Researcher: The target is dihydroorotate dehydrogenase from Actinomycetes, possibly just one domain: MDGVELEYQRLYLPPGTDRRAAVQILTMHAEFGHWELERLRLFPDGSRRVVLRRRRRPGGLPGYLPT

The starting binder is an antibody Fv: VH: QVQLQQSGAELVKPGASVKLSCKASGYSNNYYVIQWVKQRPGQGLEWIGEIFMFTIITNYNQKFKGKATLTVDTSSSTAYMQLSSLTSEDSAVYYCANFTSVAAYWGQGTTLTVSS VL: DVVMTQTPLSLPVSLGDQASISCRSSQSLLDSNGNNKLHWYLQKPGQSPKLLIYKASNRASGVPDRFSGSGSGTDFTLKISRVEAEDLGVYFCSQYQQLPMTFGGGTKLEIK

Predicted complex (target, then binder):
Amino acid sequence: MDGVELEYQRLYLPPGTDRRAAVQILTMHAEFGHWELERLRLFPDGSRRVVLRRRRRPGGLPGYLPT
Amino acid sequence: QVQLQQSGAELVKPGASVKLSCKASGYSNNYYVIQWVKQRPGQGLEWIGEIFMFTIITNYNQKFKGKATLTVDTSSSTAYMQLSSLTSEDSAVYYCANFTSVAAYWGQGTTLTVSS
Amino acid sequence: DVVMTQTPLSLPVSLGDQASISCRSSQSLLDSNGNNKLHWYLQKPGQSPKLLIYKASNRASGVPDRFSGSGSGTDFTLKISRVEAEDLGVYFCSQYQQLPMTFGGGTKLEIK
Repeated sequence: MDGVELEYQRLYLPPGTDRRAAVQILTMHAEFGHWELERLRLFPDGSRRVVLRRRRRPGGLPGYLPT
Repeated sequence: QVQLQQSGAELVKPGASVKLSCKASGYSNNYYVIQWVKQRPGQGLEWIGEIFMFTIITNYNQKFKGKATLTVDTSSSTAYMQLSSLTSEDSAVYYCANFTSVAAYWGQGTTLTVSS
Repeated sequence: DVVMTQTPLSLPVSLGDQASISCRSSQSLLDSNGNNKLHWYLQKPGQSPKLLIYKASNRASGVPDRFSGSGSGTDFTLKISRVEAEDLGVYFCSQYQQLPMTFGGGTKLEIK
């Protein structure tokens, strides 16, 4: 598809970030940054490594991926 | 109570830079977004960009890339916007805000006057 | 960018009248959950904007029930059933369905 490019952002959520906090953080990035969850790995120490993705629109700003 | 307290009015000369601040209080955590909005007299509102207070990720309106730089100091819950290479076009009231899907919190605004 | 078009630009009314303000978007503001990502604000002279209606139709806390929002997709309406003197100011719609967030040009409510 012409004009559809993806961009990725990695996040580190430290130990002590419980499930509710992680949901709140990811929801804010989705709703106001248009980031969608690509992958999340929870490690034994309670930390999470997250990969977010979003569509890069022509004209430079991101949009939600087509559903 | 959530409050966004902005720095005071600025009078600056063309070509200079200025750094505006927005101190957040009343939040139970730093899992929120601070957004910046420009309002010139008799004109509408323009979204400049946003910064996520926890992750420090920024998103800019293309119109303001190179003009505005957003940063945070998480220890003081303070967001900053630096405006560079100022011209008379930058004279405006600047708001910081936290928009959510069910609420909106606005700072009181900072008036910037760029005058020779 | 999503263009937000408000009409009218100026709306003179008498106290007690109904007022109606239109906001149209160049693209649908309806998300996959069925929410319209549109808010309405009132900015009184010398003040920062205040939220009136969130998600097109929900009154914000402390907002009188004479304010109501309706519409979906691209066409939205704010109504004031009985205008009071304290309703004076400029009304804005805003969208957060896409970045950059964008605002309507405003409607100035004036008491005759």

Where does it sit?

Modeller: Against a helical stretch from target Ala21 to Gly33, plus neighbouring strands and loops. All structures and binding changes here are computed predictions, not observations. H: and L: mark the binder's heavy and light chains, each numbered sequentially; unprefixed residues are the target's.

Researcher: How does H:p.Glu50Lys alter the interaction?

Modeller: The predicted interaction is diminished. H:Glu50, in CDR-H2, only grazes Phe32 and Gly33, yet lysine leaves no reliable pose. The charge reversal may be unwelcome here.

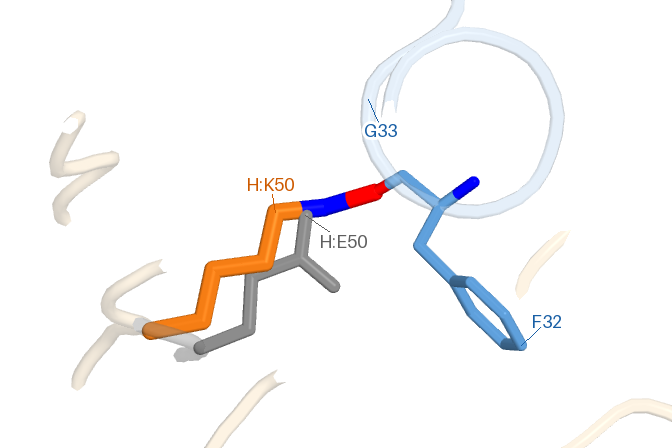
H:p.Glu50Lys near target Phe32 and Gly33, with the old side chain gray, the new orange and the target blue. Each close-up shows one of several predicted models, with close polar atoms joined by dashes; the text follows the consensus of the predictions, so the two can differ.

Researcher: Should H:p.Glu50Arg + H:p.Ile57Asp + L:p.Leu99Tyr be avoided?

Modeller: Yes, predicted binding drops sharply. H:Ile57 originally rests on Gln9 and Leu11, and L:Leu99 on Gly33, His34 and Pro62. With no dependable pose afterwards, the blame cannot be divided.

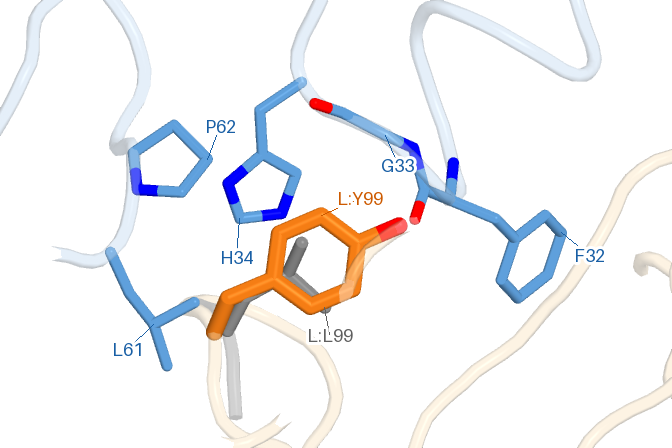
L:p.Leu99Tyr, overlaid on the earlier pose, with target Phe32, Gly33, His34, Leu61 and Pro62.

Researcher: So if I introduce L:p.Asp31Ser, does binding go down?

Modeller: No, it is predicted to hold steady. Neither residue makes lasting target contact from this CDR-L1 position, though L:Gln98 picks up His34. The starting design remains the current lead.

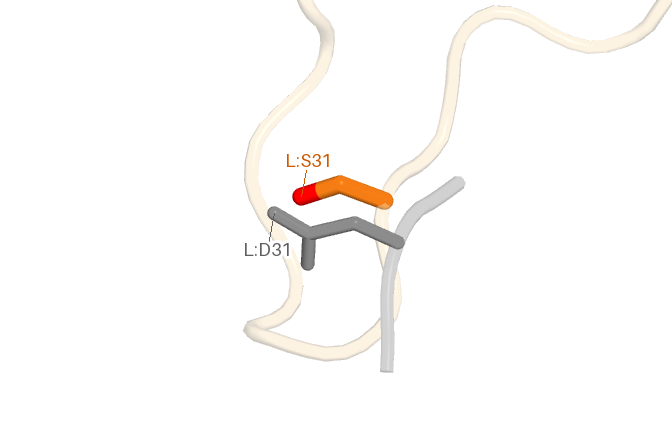
L:p.Asp31Ser, with no target residue close enough to draw.

Researcher: Does H:p.Phe52Tyr disrupt association?

Modeller: Yes, modelled association suffers. H:Phe52 nestles against Met28, His29, Phe32 and Gly33, whereas tyrosine gives no trustworthy pose. Its hydroxyl probably lacks room or a polar partner.

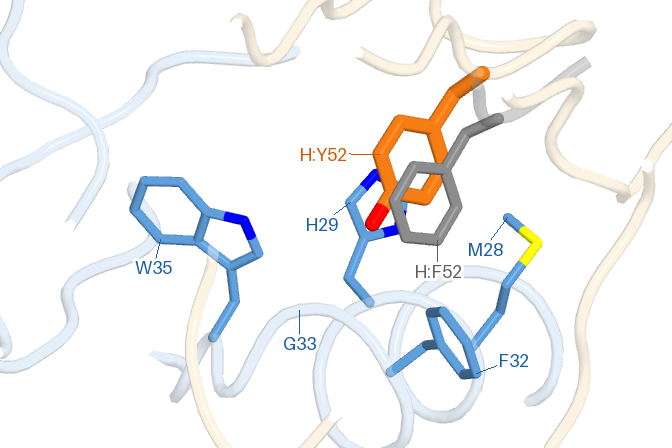
H:p.Phe52Tyr with target Met28, His29, Phe32, Gly33 and Trp35.

Researcher: Could H:p.Thr55Ser give a tighter hold?

Modeller: Yes, a tighter hold is predicted, and this becomes the current lead. Serine keeps threonine's hydrogen bond and packing with His29. It loses Leu11, as does H:Ile57, but H:Phe54 gains Leu13 and H:Tyr31 gains Met28. Removing the methyl may let these rings settle closer.

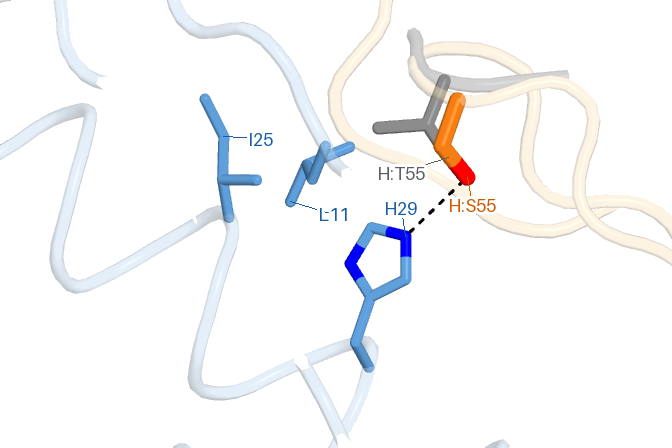
H:p.Thr55Ser with target Leu11, Ile25 and His29.

Researcher: Is H:p.Tyr31Met tolerated without loss of affinity?

Modeller: No, much predicted affinity is lost. Both side chains reach Ala21, Gln24, Ile25 and Met28 from CDR-H1, so the contacts don't explain it. Perhaps a rigid ring covers the helix better than a flexible chain.

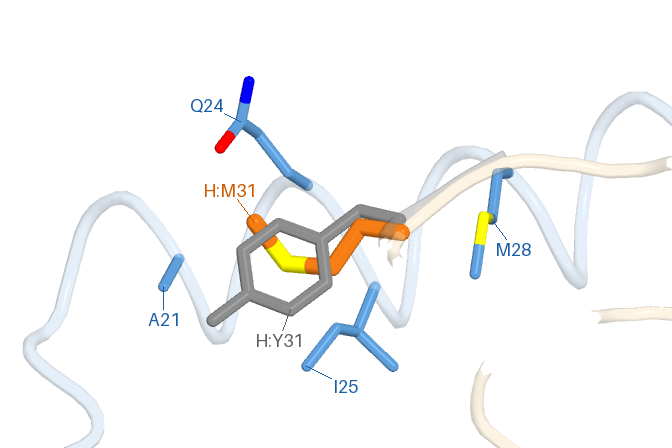
H:p.Tyr31Met with target Ala21, Gln24, Ile25 and Met28.

Researcher: What does H:p.Val33Met + L:p.Tyr96Ile + L:p.Leu99Glu do to the interaction?

Modeller: It weakens in the prediction. H:Met33 presses on Phe32, which valine only brushed, and L:Glu99 trades Gly33 for a salt bridge with Arg54. But L:Ile96 keeps only Phe32, dropping Glu31. H:Phe52 also loses Phe32, H:Tyr31 loses Met28, and L:Gln97 loses its backbone hydrogen bond to His34. The losses apparently outweigh the gains, though no single change is isolated.

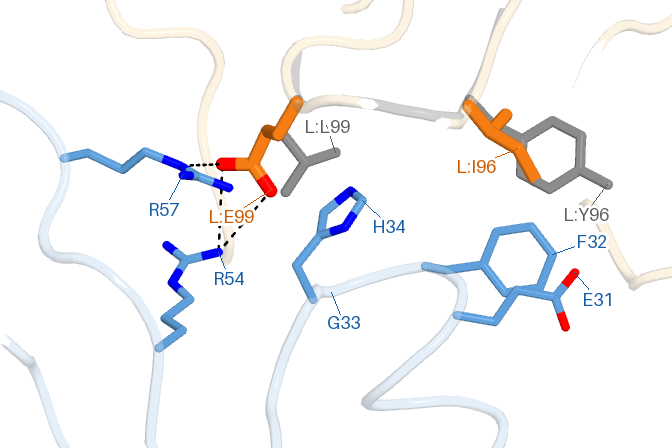
L:p.Leu99Glu and L:p.Tyr96Ile with target Glu31, Phe32, Gly33, His34, Arg54 and Arg57.

Researcher: Should I avoid H:p.Asn59Phe?

Modeller: Not necessarily; it is predicted to be neutral. A hydrogen bond to Arg54 gives way to ring packing against Pro58. CDR-L3 gains contacts with Pro58 and Gly59, while L:Tyr96 loses Glu31. The trade seems even, and the current lead stands.

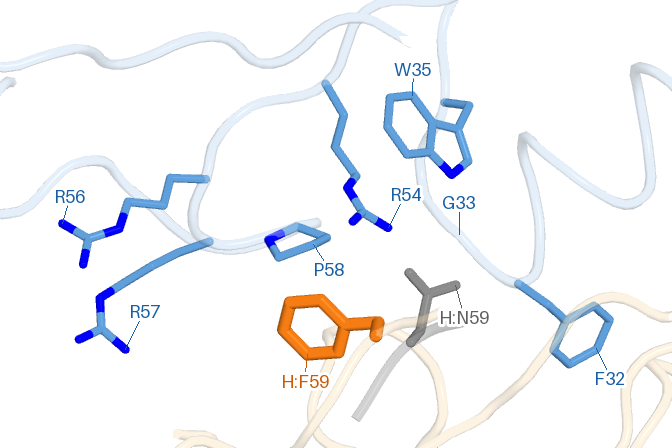
H:p.Asn59Phe with target residues including Trp35, Arg54, Arg57 and Pro58.

Researcher: If I introduce L:p.Leu99Val, does binding fall?

Modeller: Yes, computed binding drops. The shorter side chain touches His34 instead of Gly33. L:Tyr96 gains a backbone hydrogen bond to His34 but loses Glu31, and H:Phe52 loses Phe32. Valine may shift CDR-L3 at its neighbours' expense.

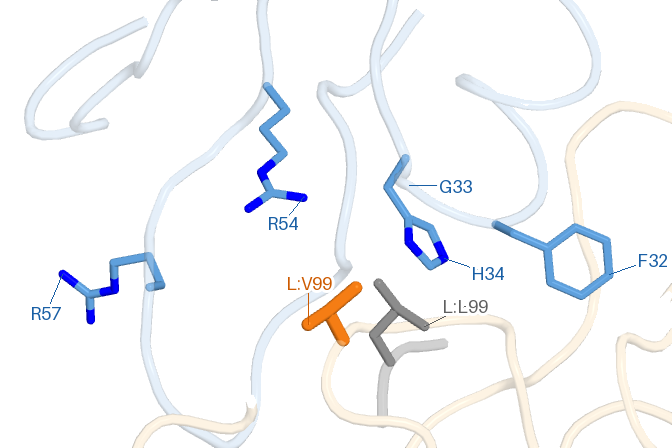
L:p.Leu99Val with target Phe32, Gly33, His34, Arg54 and Arg57.

Researcher: Does H:p.Phe54Tyr disrupt association?

Modeller: Yes, association is predicted to weaken. H:Phe54 lies on a hydrophobic patch of Leu11, Leu13 and Ile25. Tyrosine hydrogen-bonds to the Tyr12 backbone but retains only Ile25, suggesting the bond doesn't repay the lost packing.

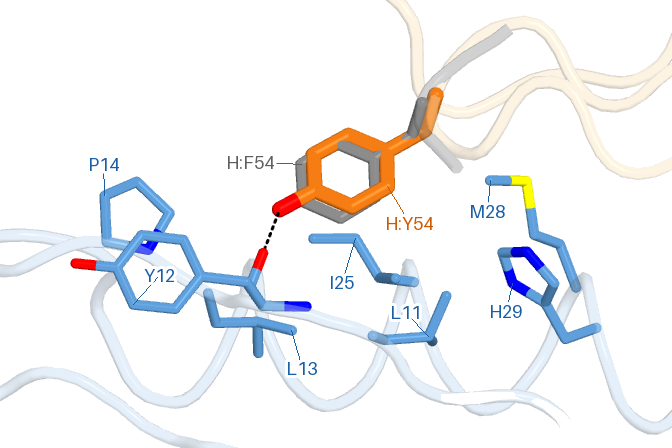
H:p.Phe54Tyr with target residues including Leu11, Tyr12, Leu13 and Ile25.

Researcher: Could H:p.Ser55Glu tighten the hold?

Modeller: No, a far looser hold is expected. Serine hydrogen-bonds to His29, while glutamate leaves the pose uncertain. With serine also beating threonine, this spot seems to suit a small, neutral side chain.

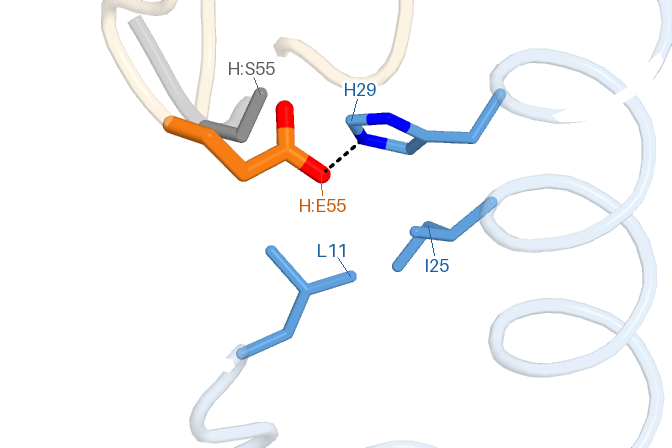
H:p.Ser55Glu with target Leu11, Ile25 and His29.

Researcher: Is H:p.Phe54Leu tolerated?

Modeller: No, predicted affinity falls. Like tyrosine, leucine keeps Ile25 but loses Leu11 and Leu13. Spanning the patch seems to take a side chain both broad and nonpolar.

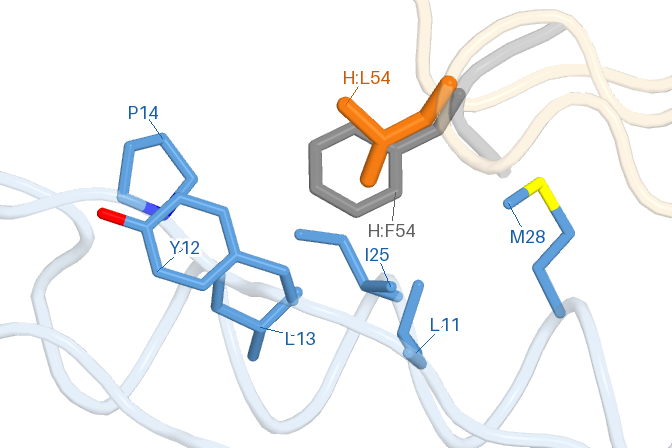
H:p.Phe54Leu with target residues including Leu11, Leu13 and Ile25.

Researcher: How does H:p.Ile34Met + H:p.Ile56Arg + H:p.Phe99Tyr alter the interaction?

Modeller: The predicted interaction is enhanced, and all three join the current lead. Heavy positions 34 and 56 make no stable target contact before or after. In CDR-H3, H:Tyr99 leans on Phe32, which phenylalanine only skimmed, and H:Val33 now does too. L:Lys55 forms a salt bridge with Glu31, and L:Lys37 hydrogen-bonds to that residue's backbone. H:Tyr31 loses Met28 and L:Leu99 loses Gly33. Closer engagement of Glu31 and Phe32 plausibly explains the gain, but the credit is the group's.

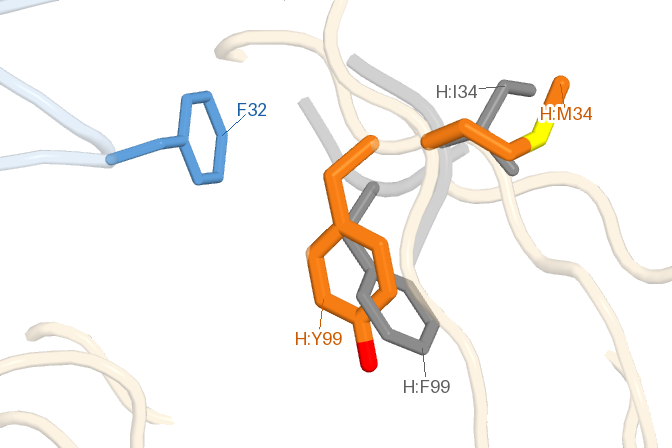
H:p.Phe99Tyr and H:p.Ile34Met with target Phe32.

Researcher: Should H:p.Met53Pro be avoided?

Modeller: No, it boosts predicted binding and enters the current lead. Neither residue has steady target contact, but H:Val33 gains Met28. Proline may stiffen CDR-H2 between H:Phe52 and H:Phe54, an indirect effect the contacts cannot confirm.

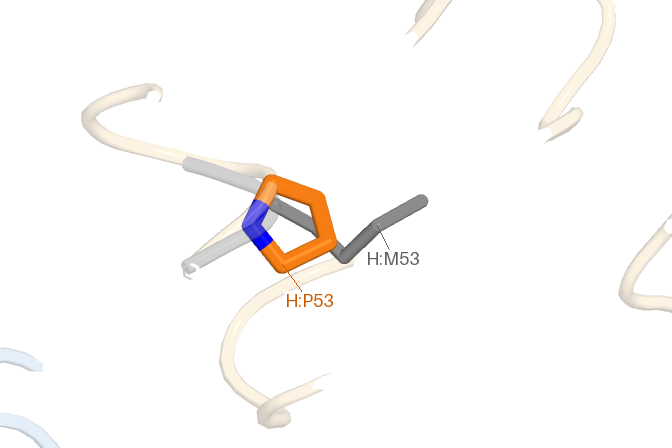
H:p.Met53Pro, with no target residue close enough to draw.

Researcher: So with H:p.Glu50Ile + H:p.Ile57Lys + L:p.Tyr96Lys, does binding go down?

Modeller: Yes, modelled binding drops steeply. Beforehand, H:Glu50 grazes Phe32 and Gly33, H:Ile57 rests on Gln9 and Trp35, and L:Tyr96 covers Glu31 and Phe32, hydrogen-bonding to the former. Afterwards there is no reliable pose. Lysines may be poor replacements for that packing, but the effects are inseparable.

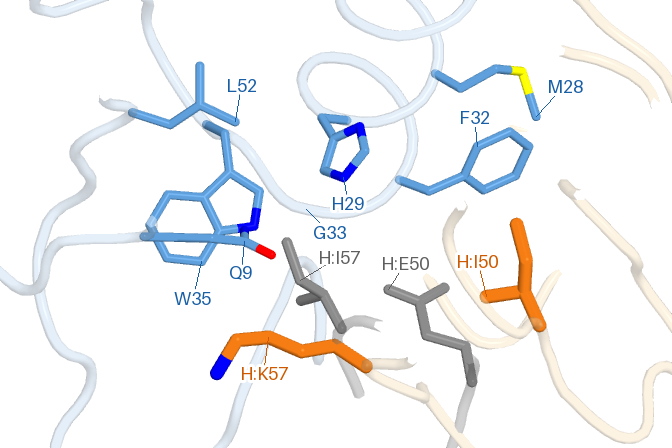
H:p.Ile57Lys and H:p.Glu50Ile with target residues including Gln9, Phe32, Gly33 and Trp35.

Researcher: Does L:p.Met101Thr disrupt association?

Modeller: No, predicted association is essentially unaffected. This CDR-L3 position has no persistent target contact with either residue. The current lead keeps methionine.

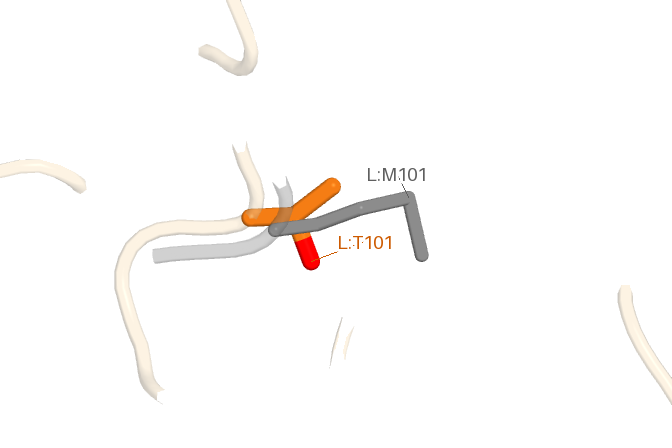
L:p.Met101Thr, with no target residue close enough to draw.

Researcher: Could L:p.Asn35Ile give a tighter hold?

Modeller: No, the computed hold stays similar. Neither side chain steadily engages the target from CDR-L1, so the change in polarity seems immaterial. Asparagine stays.

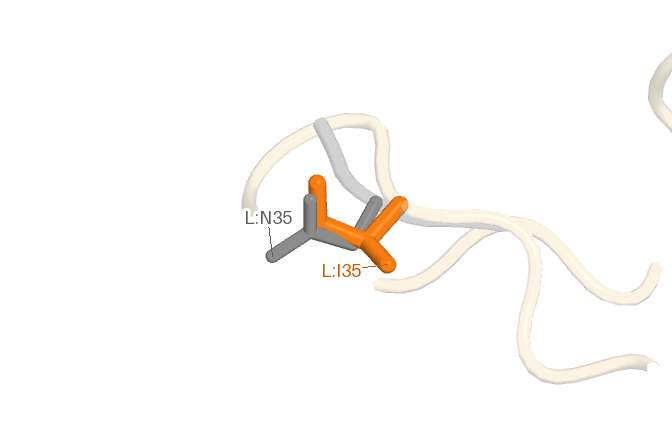
L:p.Asn35Ile, with no target residue close enough to draw.

Researcher: Which design comes out best across these steps?

Modeller: The one carrying H:p.Ile34Met + H:p.Met53Pro + H:p.Thr55Ser + H:p.Ile56Arg + H:p.Phe99Tyr. It is predicted to bind far better than the start, with a confidently modelled interface.

Its sequence is: VH: QVQLQQSGAELVKPGASVKLSCKASGYSNNYYVMQWVKQRPGQGLEWIGEIFPFSRITNYNQKFKGKATLTVDTSSSTAYMQLSSLTSEDSAVYYCANYTSVAAYWGQGTTLTVSS VL: DVVMTQTPLSLPVSLGDQASISCRSSQSLLDSNGNNKLHWYLQKPGQSPKLLIYKASNRASGVPDRFSGSGSGTDFTLKISRVEAEDLGVYFCSQYQQLPMTFGGGTKLEIK

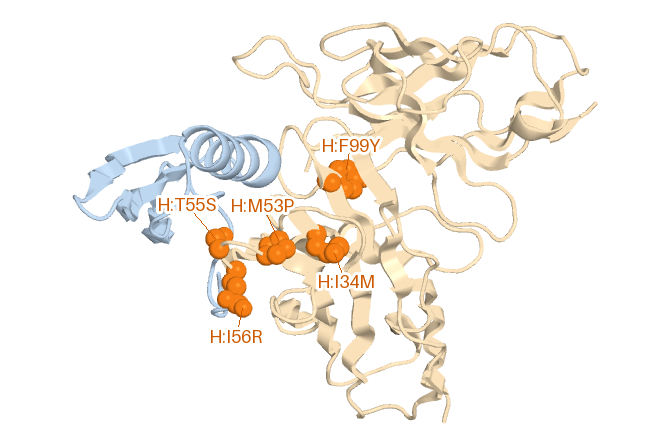
The final complex, target pale blue and binder pale orange, with changed side chains as orange spheres.

Researcher: What does this target want from a binder?

Modeller: The predictions favor aromatic rings along the helix: H:Tyr31 on Ala21, Gln24 and Ile25, H:Phe52 against Met28, His29, Phe32 and Gly33, and H:Phe54 bridging Leu11, Leu13 and Ile25. They favor small H:Ser55 hydrogen-bonding to His29, and proline at heavy position 53.

In the best model, H:Val33, H:Tyr99 and L:Tyr96 surround Phe32, while Glu31 finds polar partners in H:Ser101, L:Lys37, L:Tyr96 and positively charged L:Lys55. At the edges, H:Ile57 covers Gln9 and Trp35, and H:Asn59, L:Gln97 and L:Gln98 hydrogen-bond to Arg54, His34 and Arg57 respectively.

The predictions discourage hydroxyls on H:Phe52 or H:Phe54, aliphatic replacements for H:Tyr31 or H:Phe54, glutamate in place of H:Ser55, and shortening L:Leu99. Every variant replacing H:Glu50 also fares worse, though only lysine is tested alone. A new hydrogen bond or salt bridge appears to be a poor bargain when it costs packing at the centre of the site.